Biochemist: Which surface of Glutaredoxin 2, from Gammaproteobacteria, does this 89-residue minibinder cover?

The target is: MKPAVTLYHRDGCHLCERMLHELCSLRDELGFEIREVDIDEDPALRQRFHAKIPVLAVGEEILCCHFLDERGLRLELAGD

The starting binder is: SEKLRERLLALMAKHGKLLDSKEMKKFAKDAKKMIDALKAAGGGDAPEVQEGIRIYNQYLSKKFKSFKDENRTMTKFLLAVTDYFFPAD

Predicted complex (target, then binder):
């Protein structure tokens, strides 16, 4: 089972599109699944993240916001 | 201020692309400058900035089990300062 990363995003967010593009380019190398979550479909997520998107989480932990932390992503997916 | 916010965004973009220890040292110096600028602008008493300062001091201790722990510490610093500029509503 591949580890999953969750991208919290919103329509019209250019930083969100950039982060998704970067994640897609890393997916084959690092072997993870991308879950996209539109914050506008959940009032609680909108309240929590509207000013911080894109937000990327690995498991239950937020890894970064606004810009991809590639070094951090590699470290998290390498385990332990 | 808006200039400080832009500096934070630049730090976040740089952090995601750090590749070696030399770049990490420069990033740490830039993070210190961000803290100093926040204090000078009157934000030093904000809880988010105080948390960021606490985490930055942990980073300076260099008592990490791994590169993973080191990266997580700097991530927590950035997220704490982000809460100052981009609070939840």
């Amino acid at each position: 089972m591949k580890p999953a990363v969750t991208l919290y995003h919103r329509d019209g967010c250019h930083l969100c599109e950039r982060m998704l593009h970067e994640l897609c380019s890393l997916r084959d190398e690092l072997g993870f699944e991308i879950r996209e979550v539109d914050i506008d479909e959940d009032p609680a997520l909108r309240q929590r993240f509207h000013a911080k998107i894109p937000v990327l989480a690995v498991g239950e932990e937020i890894l970064c916001c606004h810009f991809l932390d590639e070094r951090g992503l590699r470290l998290e997916l390498a385990g332990d | 201020s808006e200039k400080l916010r832009e500096r934070l965004l630049a730090l976040m973009a740089k952090h995601g692309k750090l590749l070696d220890s030399k770049e990490m040292k420069k990033f740490a110096k830039d993070a210190k400058k961000m803290i100093d600028a926040l204090k000078a602008a009157g934000g030093g008493d904000a809880p988010e900035v105080q948390e960021g300062i606490r985490i930055y001091n942990q980073y300076l201790s260099k008592k990490f089990k791994s590169f993973k722990d080191e990266n997580r510490t700097m991530t927590k610093f950035l997220l704490a300062v982000t809460d100052y500029f981009f609070p939840a509503d």

Structural biologist: It covers a strand, the adjoining loop and two helical stretches, using its first and fourth helices and its tail. The structures here are computed, not measured, so every effect on binding is a prediction. Each variant is compared with the template, the best design so far.

Biochemist: Would you expect K68H to help the binder engage the target?

Structural biologist: No, it should hinder engagement greatly. Binder Lys68, in helix 4, rests against target Glu76. With histidine, no reliable pose emerges, so there are no new contacts to interpret.

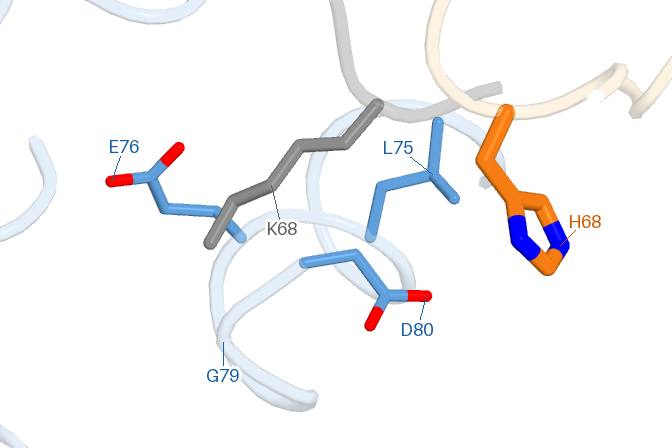
K68H near target Leu75, Glu76 and Asp80, with the old side chain gray, the new one orange and target residues blue. In every panel, a dashed line is a polar contact in that particular model; the text follows the consensus of the predictions, so the two can differ.

Biochemist: True or false: with N71H, the binder no longer binds as well as the template.

Structural biologist: False; it is predicted to bind far better, and becomes the template. In helix 4, Asn71 hydrogen-bonds to target Asp69 and touches Leu75, whereas histidine lies against target Arg71 and Leu75. Binder Leu18 and Leu19 gain backbone hydrogen bonds to that arginine, though binder Met12 and Ala13 lose packing. The ring may help position the arginine.

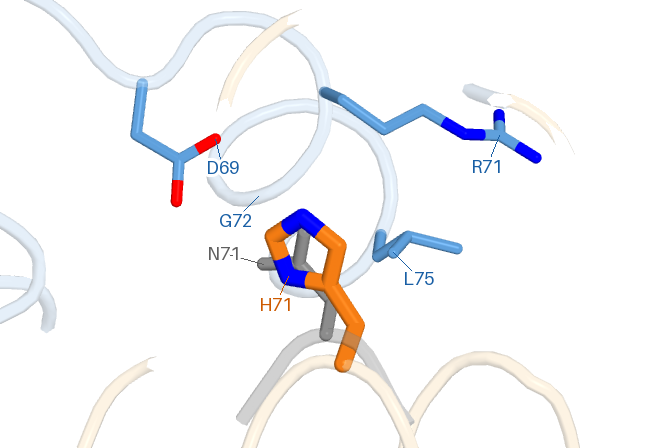
N71H beside target Asp69, Arg71 and Leu75.

Biochemist: Would the L60K variant outcompete the template?

Structural biologist: Plausibly not; they look evenly matched. Neither residue at this helix 3 position keeps a lasting contact with the target.

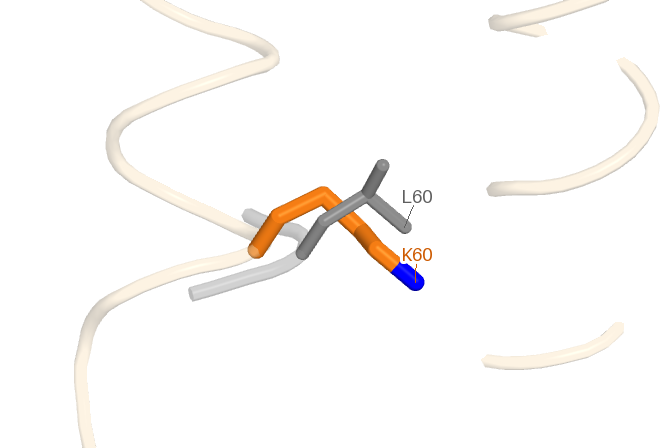
L60K, with no target residue close enough to draw.

Biochemist: What consequence does A88D have for binding?

Structural biologist: Predicted binding becomes weaker. Ala88, in the tail, touches target Arg48. Aspartate keeps that contact and adds a salt bridge to target Lys52, so the contacts don't explain the decline.

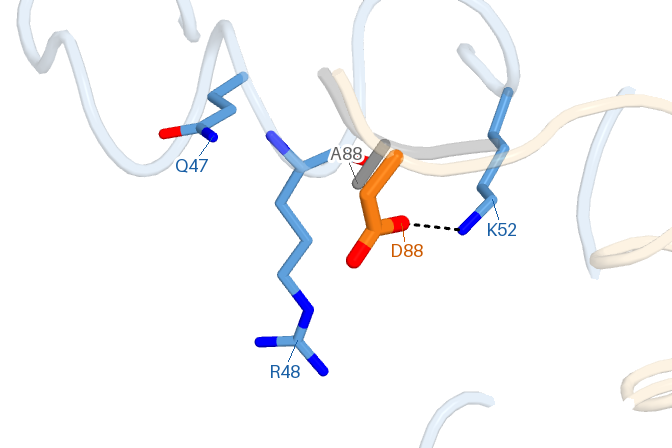
A88D beside target Gln47, Arg48 and Lys52.

Biochemist: Were the binder to carry K68M, how would it fare?

Structural biologist: Likely far worse than the template, where Lys68 lies along target Leu75 and Glu76 and hydrogen-bonds to the Leu75 backbone. Methionine touches target Leu75 and Asp80 but cannot donate that bond. This acidic neighborhood seems to prefer a long, positively charged side chain.

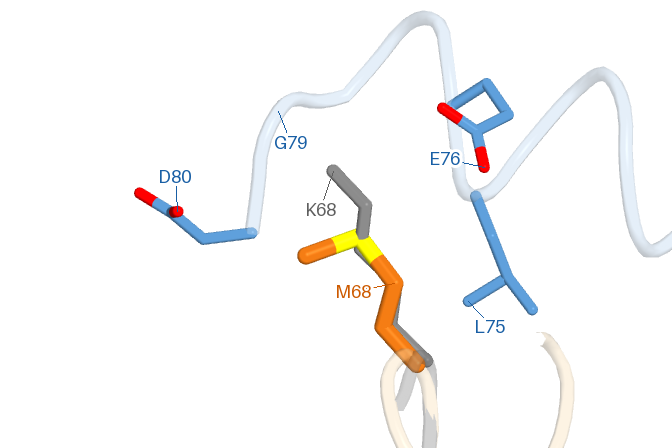
K68M beside target Leu75, Glu76 and Asp80.

Biochemist: Would you expect R7Q to help engagement?

Structural biologist: No, modelled engagement seems unaffected. Although position 7 is in helix 1, neither arginine nor glutamine consistently reaches the target.

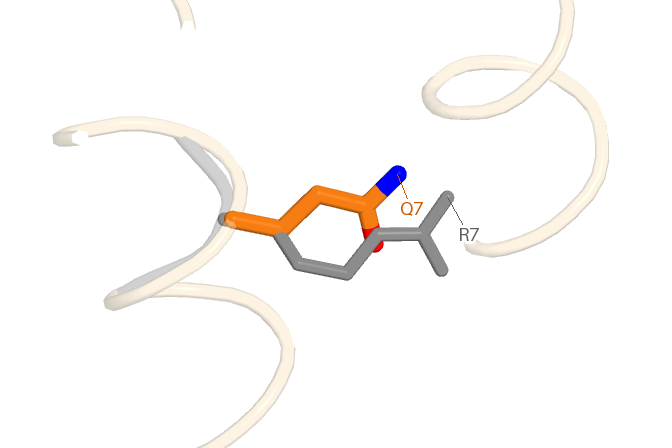
R7Q, with no target residue near enough to show.

Biochemist: True or false: H71W leaves the binder binding less well.

Structural biologist: True, much less well by prediction. His71 nestles against target Arg71 and Leu75, while the tryptophan variant has no trustworthy placement. The larger ring is probably too bulky for this spot.

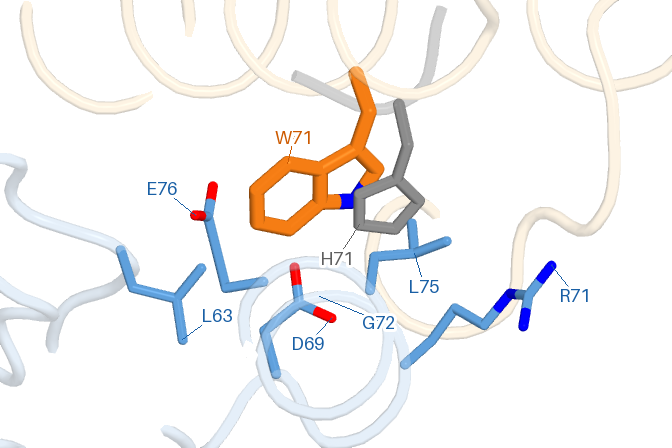
H71W among target Leu63, Asp69, Arg71 and Leu75.

Biochemist: Would the M12Q variant outcompete the template?

Structural biologist: Yes, plausibly it would. Met12, in helix 1, only grazes target Cys65, whereas glutamine hydrogen-bonds to target His66. Binder Thr82 gains packing against Cys65, although binder His71 loses touch with target Arg71. An amide apparently serves better here than a loosely packed hydrophobic chain. M12Q joins N71H in the template.

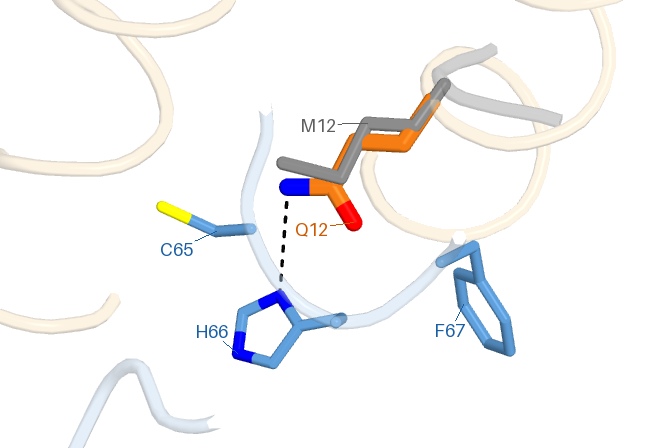
M12Q beside target Cys65, His66 and Phe67.

Biochemist: What does D89H do to binding?

Structural biologist: Binding is expected to weaken. The binder's terminal Asp89 hydrogen-bonds to target His50 and, backbone to backbone, to Gln47. Histidine stays in contact with both but loses the bond to His50, suggesting that a carboxylate is the better partner.

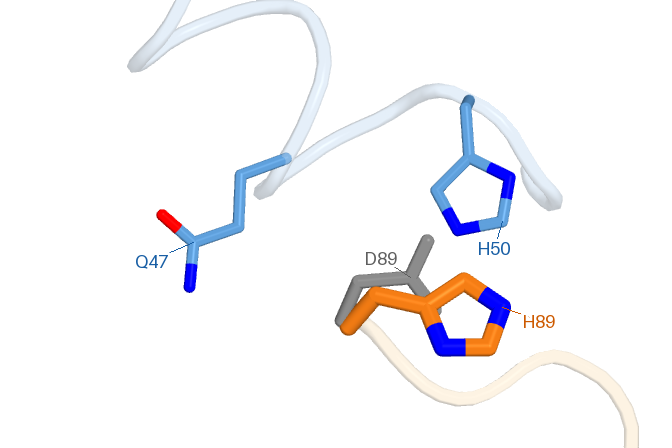
D89H beside target Gln47 and His50.

Biochemist: How would a binder carrying G16Y fare?

Structural biologist: Likely worse than the template. Gly16, in helix 1, makes a main-chain hydrogen bond with target Arg71. Tyrosine instead contacts target Cys64, Phe67, Leu68 and Asp69, while binder Leu9 loses its packing and Leu18 its hydrogen bond. The added bulk may prevent the backbones from approaching closely.

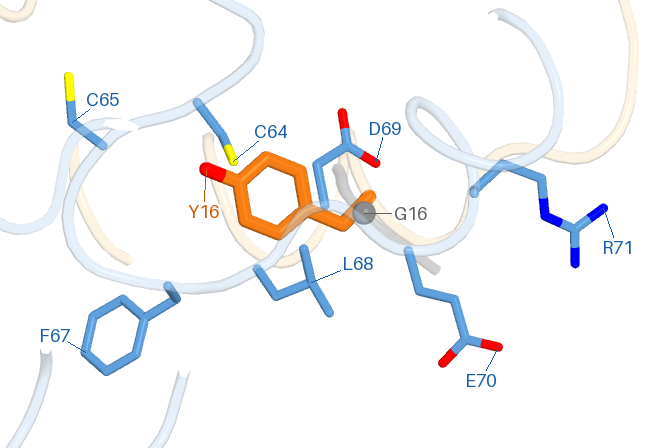
G16Y near target Cys64, Phe67, Leu68, Asp69 and Arg71.

Biochemist: Should F86L help the binder engage?

Structural biologist: No, it should hinder engagement severely. Phe86, in the tail, spans target Ala51 and His66. Leucine touches Ala51 and Lys52 but misses His66, and binder Thr82, Ala88 and Asp89 also lose contacts. The aromatic ring probably anchors this whole end.

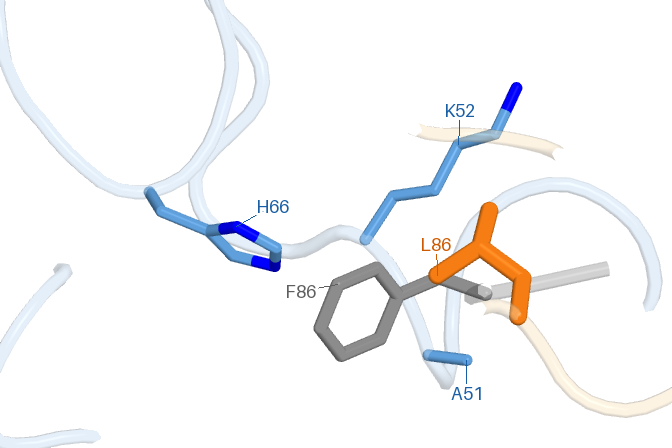
F86L beside target Ala51, Lys52 and His66.

Biochemist: True or false: with L79M, binding falls short of the template's.

Structural biologist: True, it is computed to bind less well. Leu79, in helix 4, sits on Ile62 of the target strand. Methionine reaches target Cys64 too, but binder Leu9 and Thr82 lose contacts with target Phe67 and Cys65, respectively. The longer chain may disturb the surrounding fit.

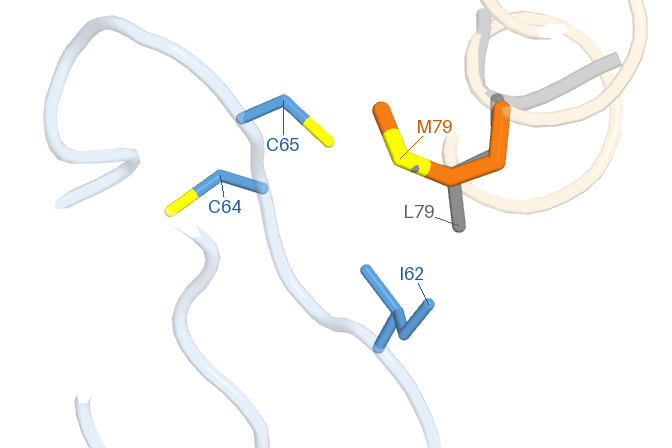
L79M beside target Ile62, Cys64 and Cys65.

Biochemist: Would T75M win against the template?

Structural biologist: No, plausibly it would lose by a wide margin. Thr75, in helix 4, just brushes target Ile62, Leu63 and Asp69, and methionine yields no dependable pose. There may be little room for a longer side chain.

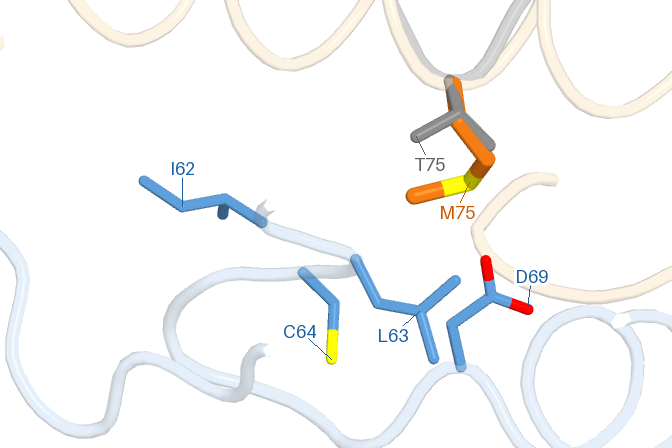
T75M laid onto the earlier design's pose, near target Ile62, Leu63, Cys64 and Asp69.

Biochemist: What is the consequence of L79V?

Structural biologist: Modelled binding becomes much weaker. Valine still touches target Ile62, and polar contacts even appear elsewhere, so the contacts offer no clear explanation. Perhaps leucine's exact shape matters; valine is also less suited to a helix.

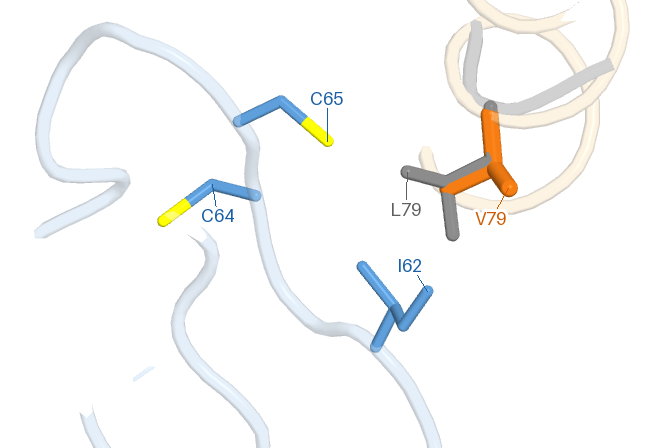
L79V beside target Ile62, Cys64 and Cys65.

Biochemist: Were the binder to carry F86E, how would it compare?

Structural biologist: Likely far worse. Glutamate hydrogen-bonds to target His66 but gives up the ring's packing against Ala51 and His66. Binder Leu9, Gly16 and Phe67 also lose contacts. A polar bond seems a poor replacement for the aromatic surface.

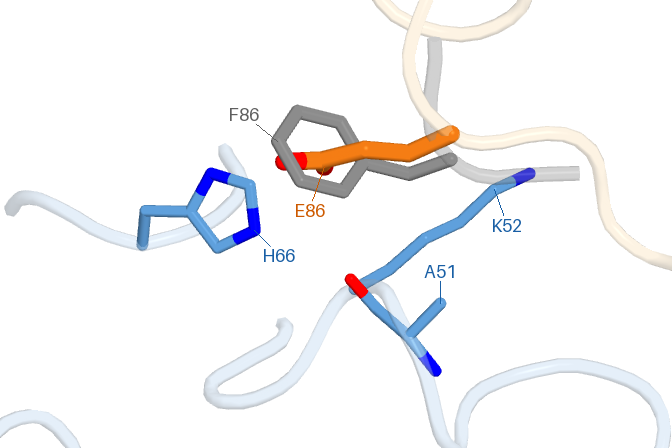
F86E beside target Ala51, Lys52 and His66.

Biochemist: Would you expect R72K to help?

Structural biologist: No, predicted engagement seems unaffected. Arg72, in helix 4, forms a salt bridge with target Glu76. Lysine keeps it and adds another to target Glu61, while binder Lys68 loses its hydrogen bond. Either positive residue appears adequate, and the template keeps arginine.

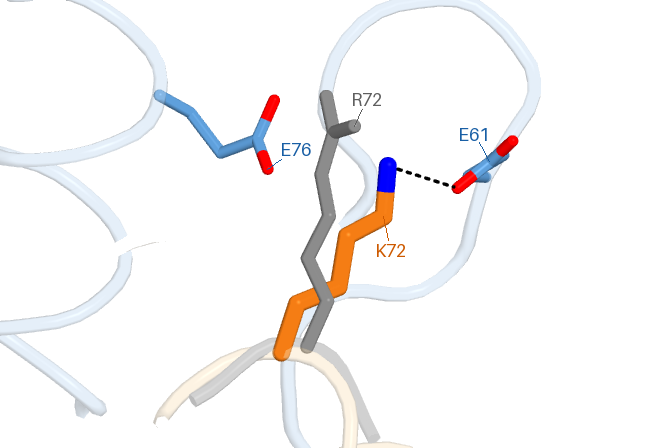
R72K beside target Glu61 and Glu76.

Biochemist: True or false: the T75R variant binds less well than the template.

Structural biologist: True, weaker binding is predicted. Where threonine makes only glancing contact, arginine leans on target Leu63 and forms a salt bridge with Glu76. However, binder Leu9 and Phe67 lose packing, so accommodating a long chain here may strain the interface elsewhere.

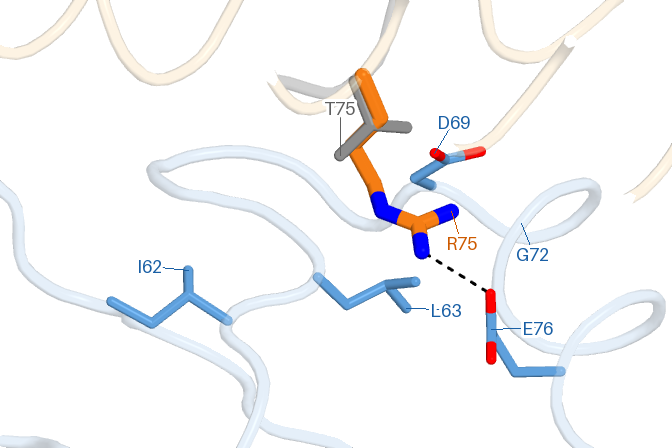
T75R near target Ile62, Leu63, Asp69 and Glu76.

Biochemist: Would the A13I variant outcompete the template?

Structural biologist: Yes, plausibly it would, and the substitution is kept. In the template, Ala13 of helix 1 has no persistent target contact. Isoleucine reaches target Phe67, and binder His71 regains its contact with target Arg71. The larger hydrophobic chain probably fills a gap beside the aromatic ring.

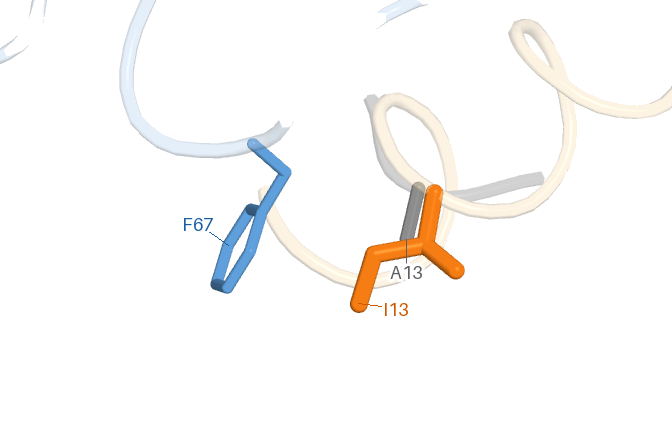
A13I beside target Phe67.

Biochemist: Which design ranks best overall?

Structural biologist: N71H+M12Q+A13I, which is predicted to bind far better than the start and has a confidently modelled interface.

Its sequence is: SEKLRERLLALQIKHGKLLDSKEMKKFAKDAKKMIDALKAAGGGDAPEVQEGIRIYNQYLSKKFKSFKDEHRTMTKFLLAVTDYFFPAD

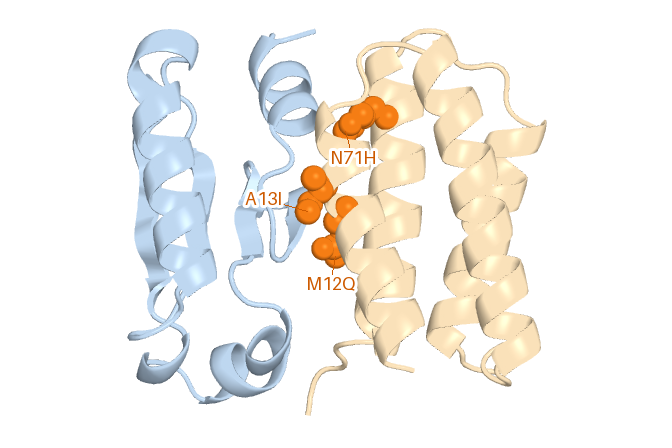
The final complex, with the target pale blue, the binder pale orange and side chains that differ from the start as orange spheres.

Biochemist: So what does this target want from a binder?

Structural biologist: In helix 1, the predictions favor hydrophobic Leu9 and Ile13 against target Phe67, polar Gln12 bonding to target His66, and tiny Gly16, whose backbone joins those of binder Leu18 and Leu19 in holding target Arg71.

In helix 4, they favor the modest ring of His71 against target Arg71 and Leu75, a compact Thr75, and Leu79 on target Ile62. Positive charge suits the area around target Glu76, with lysine at binder position 68 and either arginine or lysine at 72, while binder Asp83 pairs with target Lys52. In the tail, they favor aromatic Phe86 across target Ala51 and His66, and Asp89 bonding to target His50.

They disfavor bulk at binder positions 16 and 75, tryptophan at 71, aspartate at 88, and the replacements tried for Lys68, Leu79, Phe86 and Asp89. Several poorer variants gain contacts, so weigh any new interaction against what the rest of the interface gives up.